# Interface mutations in an antibody Fv against a Paracoccus antidote protein

The starting design is an antibody Fv modelled against a largely helical surface of a putative addiction module antidote protein from Paracoccus. All structures and binding outcomes here are computed predictions rather than assay measurements.

Target, possibly a single domain: MTIDTTPSAAAKCLGDPEAHAVLLRDALQTGDAGFIAQTLGEIVRARGVSQVARDAGLSREALYRVLSATGNPKLSTLLGVTKALNIRLEASAIPPE

Starting design: VH: EVQLVQSGGDLVQPGGSLRLSCAVSGFNFEYSRMTWVRQAPGRGLEWVSLILSDRVIVYADSVKGRFTISRDNSKNTLYLQMNSLRVEDTAVYYCARINPFIGDGGAIHYWGQGTLVTVSS VL: DIQMTQSPSALSASVGDRVTITCQASQDNDGYLNWYQQKPGKAPKLLIYDASNLETGVPSRFSGGGSGTDFTFTISSLQPEDIATYYCHQNLLFLHTFGQGTKVELK

Co-folded model of the target and the binder:
């Protein structure tokens, strides 16, 4: 299995935080909160919902609810979950047009 | 109404190339996780390839290096470029949309109608 | 390496019989297992998602269960229209696997 980080296939890893970070980064660039929440939920399902909930200090039920396509997780939830996934969020400037 | 309409199936010789198309409507294509699944005659379902985003693409080992999944968001169309075709690639090819994990288990409710690819001398 | 082992490969049963099909994953991944029905010349049809949830419009005689690595699919009372091949499927985000299928025939 190969995960592609540029136009073709690239990395082959189940549960790889780097692959999950690329997927989340692509979702973040859309600016769509529901899509970002859904994408994060997909990564959490792949890593194990019980383990991520425990590491983030949330119940399984709360995690499912806020990481759905209609969810709107609080900033603290986003940070707690990404930390549990070994993903660091960073900012970069958007070049002026 | 969700629709996945496939085209591009043909008879080709071993070593040949073919591009399959899957035109979609009824959902946000850019946000969709799409997959190709194939079924050789009289055989079971075999996952072929997955596109989770423009940068996150996965292939089954049996097609890696020979097949390329891609999409054109402006045309709402998924593609499978198949090169260096082998007799064992003969199958009905399905495009499909993967449901969200939360709420829908990451299952596949929406399938295209299937298109036959035959690789023979 | 993650694999799905589906049993049996084929079975024959009479109308009204209880039919059980099993699917075993090589690795526990928190129950992302789905079941499909396929009739000849048709695309697969989703019946059960996430181990035990019935898809909209699927008759209640179909059910699913199990967890961890061991999953079951049951038809409580086989009907003639249930003659088909059934597949389990696991979605691990970056990897999809299908069982080899179970052909259900009328005795």
């Amino acid at each position: 299995m190969t995960i592609d980080t540029t136009p073709s296939a690239a990395a082959k890893c189940l549960g790889d935080p780097e692959a999950h970070a690329v997927l989340l980064r692509d979702a973040l660039q859309t600016g769509d909160a529901g899509f970002i929440a859904q994408t994060l939920g997909e990564i959490v399902r792949a890593r194990g919902v019980s383990q991520v909930a425990r590491d983030a200090g949330l119940s399984r039920e709360a995690l499912y609810r806020v990481l759905s396509a209609t969810g709107n997780p609080k900033l603290s939830t986003l940070l707690g979950v990404t930390k549990a996934l070994n993903i660091r969020l960073e900012a970069s400037a958007i070049p002026p047009e | 109404e969700v629709q996945l309409v496939q085209s591009g199936g043909d008879l080709v010789q071993p070593g040949g190339s073919l591009r399959l198309s899957c035109a979609v409507s009824g959902f946000n294509f850019e946000y969709s996780r799409m997959t190709w699944v194939r079924q050789a005659p009289g055989r079971g379902l075999e996952w072929v390839s997955l596109i989770l985003s423009d940068r996150v693409i996965v292939y089954a080992d049996s097609v890696k290096g020979r097949f390329t999944i891609s999409r054109d968001n402006s045309k709402n169309t998924l593609y499978l470029q198949m090169n260096s075709l082998r007799v064992e690639d003969t199958a009905v090819y399905y495009c499909a949309r993967i449901n969200p994990f939360i709420g829908d288990g990451g299952a596949i409710h929406y399938w295209g109608q299937g298109t036959l690819v035959t690789v023979s001398s | 390496d993650i694999q799905m082992t589906q049993s049996p490969s084929a079975l024959s049963a009479s109308v009204g019989d209880r039919v059980t099909i099993t699917c075993q994953a090589s690795q526990d991944n928190d129950g992302y297992l789905n079941w499909y029905q396929q009739k000849p010349g048709k695309a697969p049809k989703l019946l059960i998602y996430d181990a035990s949830n019935l898809e909209t419009g699927v008759p209640s005689r179909f059910s699913g269960g199990g967890s961890g690595t061991d999953f079951t699919f049951t038809i409580s009372s086989l009907q003639p229209e249930d003659i088909a091949t059934y597949y389990c499927h696991q979605n691990l985000l970056f990897l999809h696997t299908f069982g080899q299928g179970t052909k259900v025939e009328l005795k």

Numbering is sequential along each chain. Heavy Arg33 and Arg55 form salt bridges with target Glu42 and Asp26, respectively, and light Asp30 and Asp50 with target Arg60 and Arg45. Heavy Leu52 and Val56 cover target Leu23, while heavy Ile102 rests against target Gly41 and Tyr64. Each mutant derives from the best design so far, called the reference.

## Asparagine in place of heavy Arg33, tyrosine in place of light Phe94

As long as these mutations are included, the binder is predicted to greatly underperform the reference. No reliable pose emerges. Asparagine cannot reproduce arginine's salt bridge to target Glu42, a plausible cause, although tyrosine's added hydroxyl near target Ile3, Ala19 and His20 may contribute.

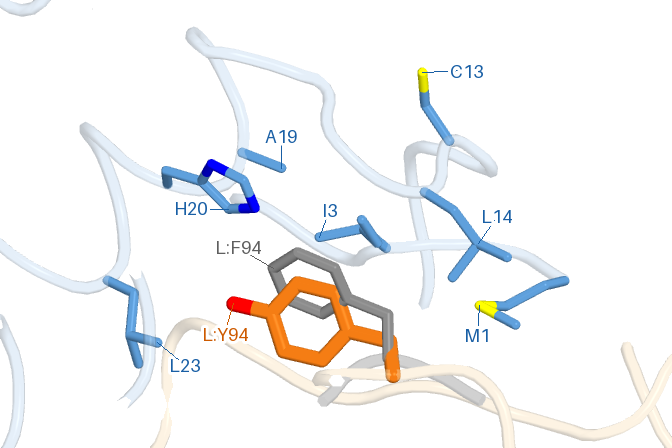
Tyrosine (orange) in place of light Phe94 (gray), overlaid on the reference pose, with target Ile3, Ala19 and His20 (blue). Here and below, any dashes link polar atoms that lie close in one sampled model; the text goes by what most predictions agree on, which may be fewer bonds.

## Threonine and lysine in place of heavy Val58 and Pro100, glutamate and tyrosine in place of light Asp50 and Phe94

Predicted binding with these mutations worsens sharply, leaving the placement uncertain. A flexible, charged lysine replaces the rigid proline against target Gln38, and the acid paired with target Arg45 lengthens. Light Tyr94 recurs but is not tested alone.

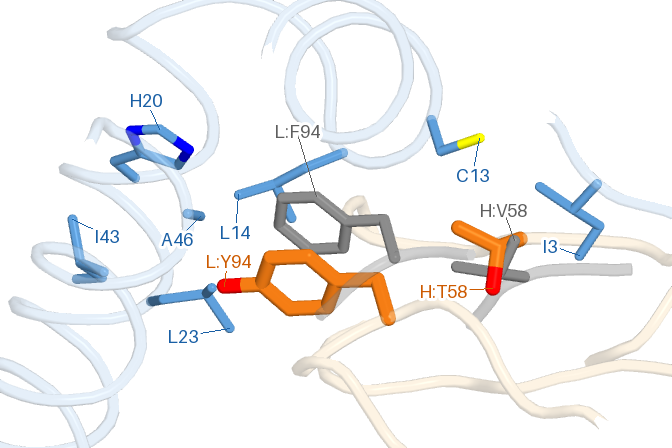
Light Tyr94 and heavy Thr58, with target Ile3, Leu14 and His20.

## Serine and proline in place of light Gly31 and Leu93

Versus the reference, this mutant is predicted to bind worse. Leucine's contacts with target Leu23, Glu42 and Ala46 give way to proline against target Arg45, and the serine makes no lasting contact. The pose shifts, perhaps because proline constrains the loop.

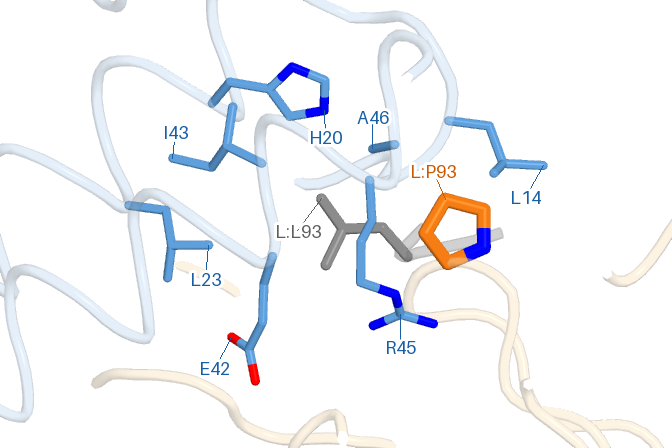
Proline in place of light Leu93, with target Leu23, Glu42 and Arg45.

## Aspartate and leucine in place of heavy Val56 and Ile57

This pair appears highly detrimental to predicted binding, with no dependable pose. The isoleucine only grazes the target, whereas the valine nestles against target Ile3, Val22 and Leu23. Placing a charge on that hydrophobic patch is the likelier problem.

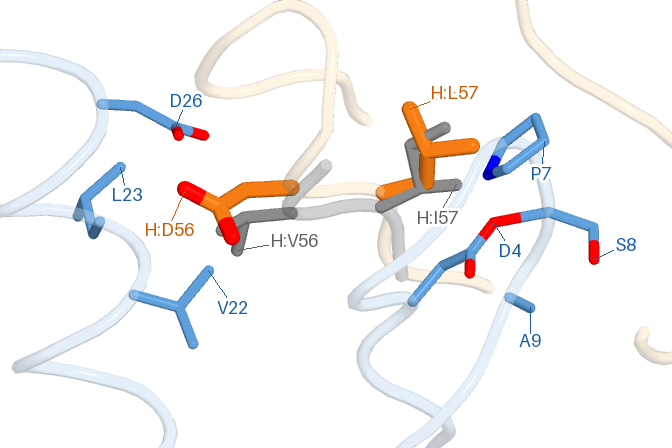
Heavy Asp56 and Leu57 overlaid on the reference pose, with target Val22, Leu23 and Asp26.

## Glutamate in place of heavy Ile102; isoleucine, leucine and phenylalanine in place of light Asn29, Asp50 and Leu93

With these mutations, the modelled binder grips the target far worse and has no settled position. Possible costs include a charge where isoleucine met target Gly41 and Tyr64, loss of the salt bridge to target Arg45, and extra bulk at light 93.

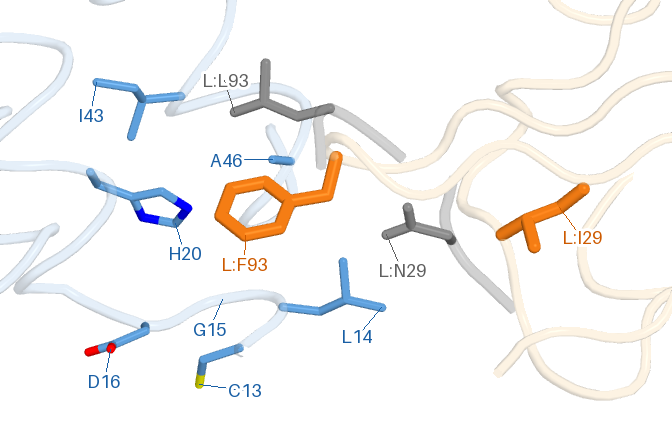
Light Phe93 and Ile29 overlaid on the reference pose, with target Leu14, His20 and Ala46.

## Lysine, tryptophan and leucine in place of heavy Tyr31, Phe101 and Ile102; isoleucine in place of light Tyr32

As long as this set is included, the binder is expected to outbind the reference. Heavy Lys31 gains a salt bridge to target Asp32 while staying against target Phe35. Heavy Leu102 keeps isoleucine's partners and adds target Arg45, Leu63 and Leu67, suggesting that its different branching suits this largely hydrophobic surface.

Heavy Trp101 meets target Ser68 instead of Glu42 and Arg45. Light Ile32 still touches target Arg45, without tyrosine's hydrogen bond. No mutation can be credited alone, and all four carry forward.

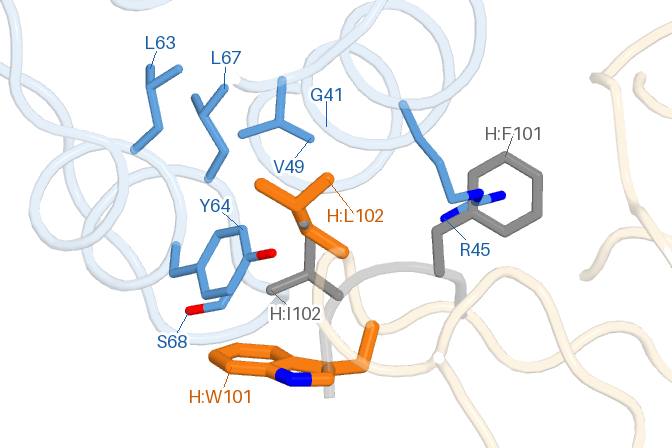
Heavy Leu102 and Trp101, with target Arg45, Leu63, Tyr64, Leu67 and Ser68.

## Aspartate and tyrosine in place of heavy Arg55 and Leu102

Predicted binding with this pair worsens greatly, and the pose is unresolved. Aspartate probably turns attraction to target Asp26 into repulsion, while tyrosine may be too large for leucine's site.

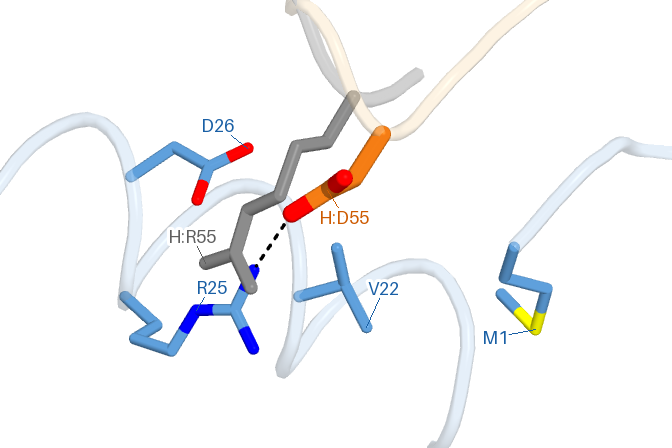
Aspartate in place of heavy Arg55, with target Arg25 and Asp26.

## Tryptophan, asparagine, glutamine and tryptophan in place of heavy Lys31, Arg55, Leu102 and Asp104

Versus the reference, this mutant is predicted to bind far worse. It cannot be placed reliably. The positive charges facing target Asp32 and Asp26 disappear and the hydrophobic leucine becomes polar, any of which could contribute.

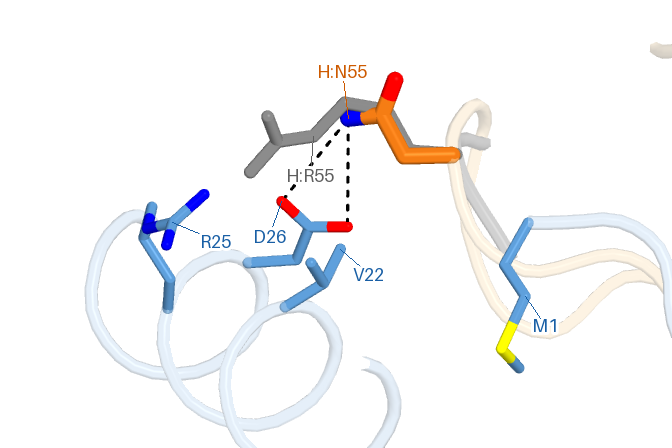
Asparagine in place of heavy Arg55, with target Val22 and Asp26.

## Glutamine and asparagine in place of heavy Leu52 and Gly103, serine and phenylalanine in place of light Asn29 and Leu93

This set appears strongly detrimental to computed binding and yields no convincing pose. Glutamine may be a poor partner for target Leu23, and phenylalanine may crowd target Glu42, Ile43 and Ala46.

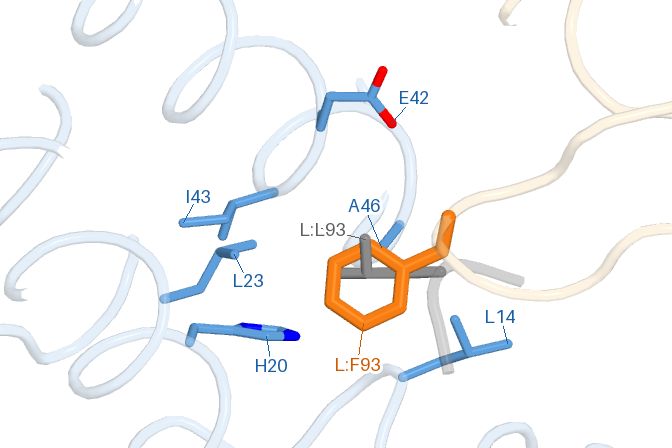
Phenylalanine in place of light Leu93, with target Glu42, Ile43 and Ala46.

## Aspartate in place of heavy Ser53, serine in place of light Asp30

With this pair, the binder is predicted to grip far worse, without a clear orientation. An acid replaces the hydroxyl bonded to target Asp26, probably repelling it. Also removed is the carboxylate that pairs with target Arg60 and hydrogen-bonds to target Val49 and Ser50.

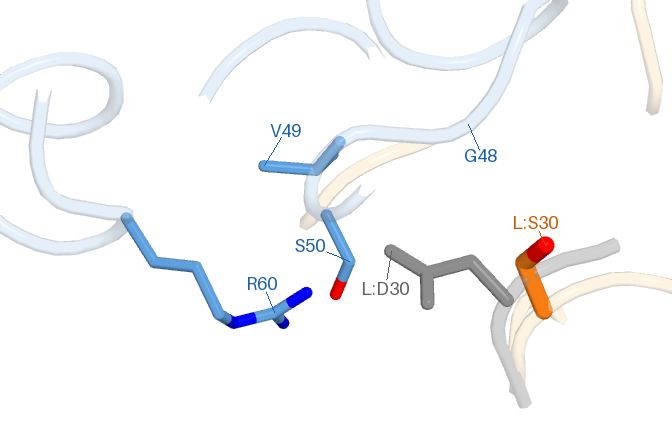
Light Ser30 overlaid on the reference pose, with target Val49, Ser50 and Arg60.

## Proline and threonine in place of heavy Asp54 and Ile98

As long as both are included, the binder is predicted to outbind the reference. Neither position steadily touches the target before or after, so direct contacts do not explain the gain. The pose shifts: heavy Trp101 reaches target Leu67 and light Asp30 adds a backbone hydrogen bond with target Arg60, while light Leu93 leaves target Ala46. Both mutations carry forward.

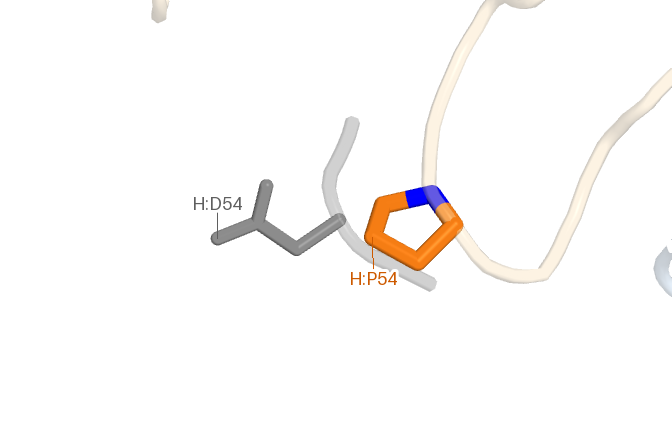
Proline in place of heavy Asp54, with no target residue close enough to draw.

## Glutamate and serine in place of heavy Ser53 and Val56, glycine and methionine in place of light Asp30 and Phe94

Modelled binding with these mutations worsens severely, and no trustworthy pose remains. Likely costs include an acid beside target Asp26, less hydrophobic cover for target Val22 and Leu23, and the missing salt bridge to target Arg60.

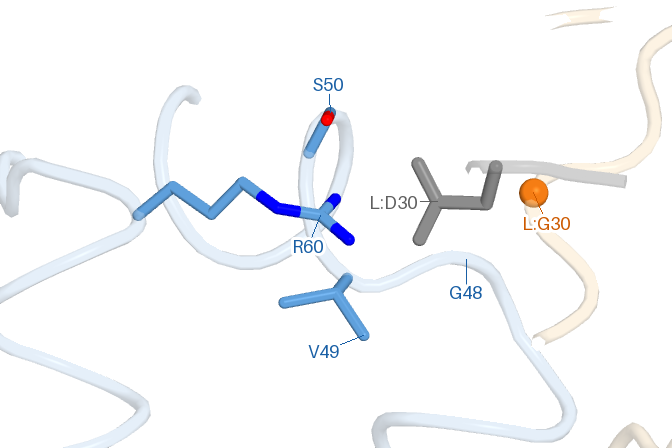
Light Gly30 overlaid on the reference pose, with target Val49, Ser50 and Arg60.

## Glycine and asparagine in place of light Asp30 and Leu95

Versus the reference, this mutant is expected to bind worse. Glycine keeps none of aspartate's bonds to target Val49, Ser50 and Arg60. Where leucine lay against target Leu14, asparagine only brushes target Cys13. The shifted pose adds heavy-chain contacts with target Asp26, apparently too little to compensate.

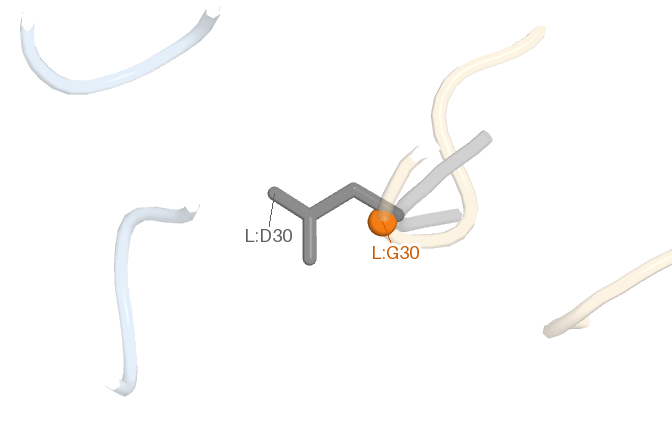
Glycine in place of light Asp30, with the reference overlaid on the new pose and no target residue in drawing range.

## Isoleucine and glycine in place of heavy Ser53 and Pro54

This pair appears highly detrimental to predicted binding. Isoleucine trades the hydrogen bond to target Asp26 for contact with target Phe35, and glycine may loosen the loop. In the altered pose, heavy Lys31 and Arg33 both leave target Phe35.

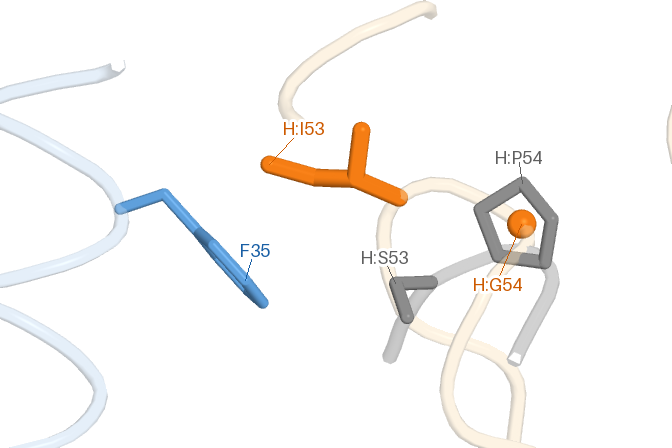
Heavy Ile53 and Gly54 with target Phe35, the reference overlaid on the new pose.

## Glutamine and glycine in place of light Glu55 and Leu93

With these mutations, the binder is predicted to grip the target better. Leucine's contact with target Leu14 gives way to a backbone-to-backbone hydrogen bond with target Ala46, perhaps because glycine permits a closer approach. Light Leu95 also gains target Cys13. Light 55 has no stable target contact either way, although an indirect effect remains possible. Both mutations are kept.

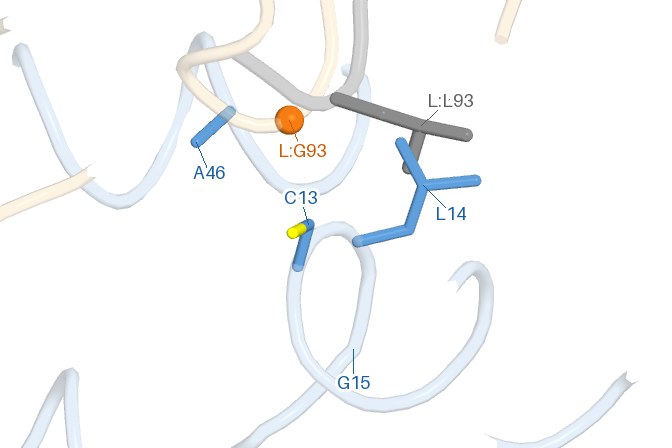
Glycine in place of light Leu93, with target Cys13, Leu14 and Ala46.

## The final design and what the target favors

The best design combines heavy Lys31, Pro54, Thr98, Trp101 and Leu102 with light Ile32, Gln55 and Gly93. It is predicted to bind far better than the start, with a confidently modelled interface.

Final design: VH: EVQLVQSGGDLVQPGGSLRLSCAVSGFNFEKSRMTWVRQAPGRGLEWVSLILSPRVIVYADSVKGRFTISRDNSKNTLYLQMNSLRVEDTAVYYCARTNPWLGDGGAIHYWGQGTLVTVSS VL: DIQMTQSPSALSASVGDRVTITCQASQDNDGILNWYQQKPGKAPKLLIYDASNLQTGVPSRFSGGGSGTDFTFTISSLQPEDIATYYCHQNLGFLHTFGQGTKVELK

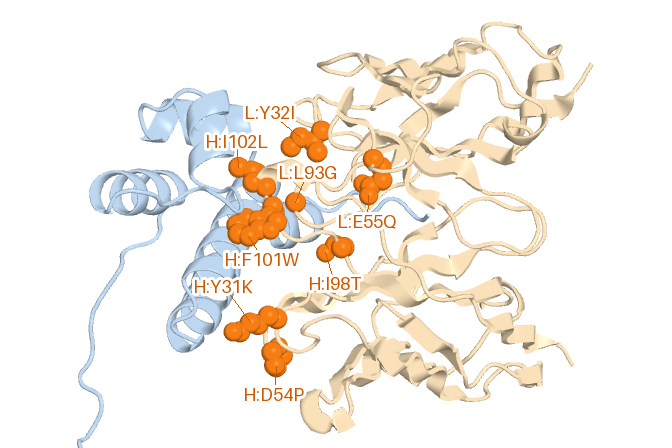
The final complex, with the target pale blue, the binder pale orange and mutated side chains as orange spheres.

Because every mutant combines mutations, single-position preferences are inferences. The predictions favor complementary charges: basic residues at heavy 31, 33 and 55 for target Asp32, Glu42 and Asp26, and aspartate at light 30 for target Arg60. A small hydrogen-bond donor at heavy 53 suits target Asp26.

They also favor aliphatic side chains at heavy 52 and 56 over target Leu23, tryptophan and leucine at heavy 101 and 102 around target Leu67, and glycine and phenylalanine at light 93 and 94 beside target Ala46. They disfavor acids facing target Asp26, polar replacements on the hydrophobic patches, phenylalanine or proline at light 93, and removal of the final design's salt bridges.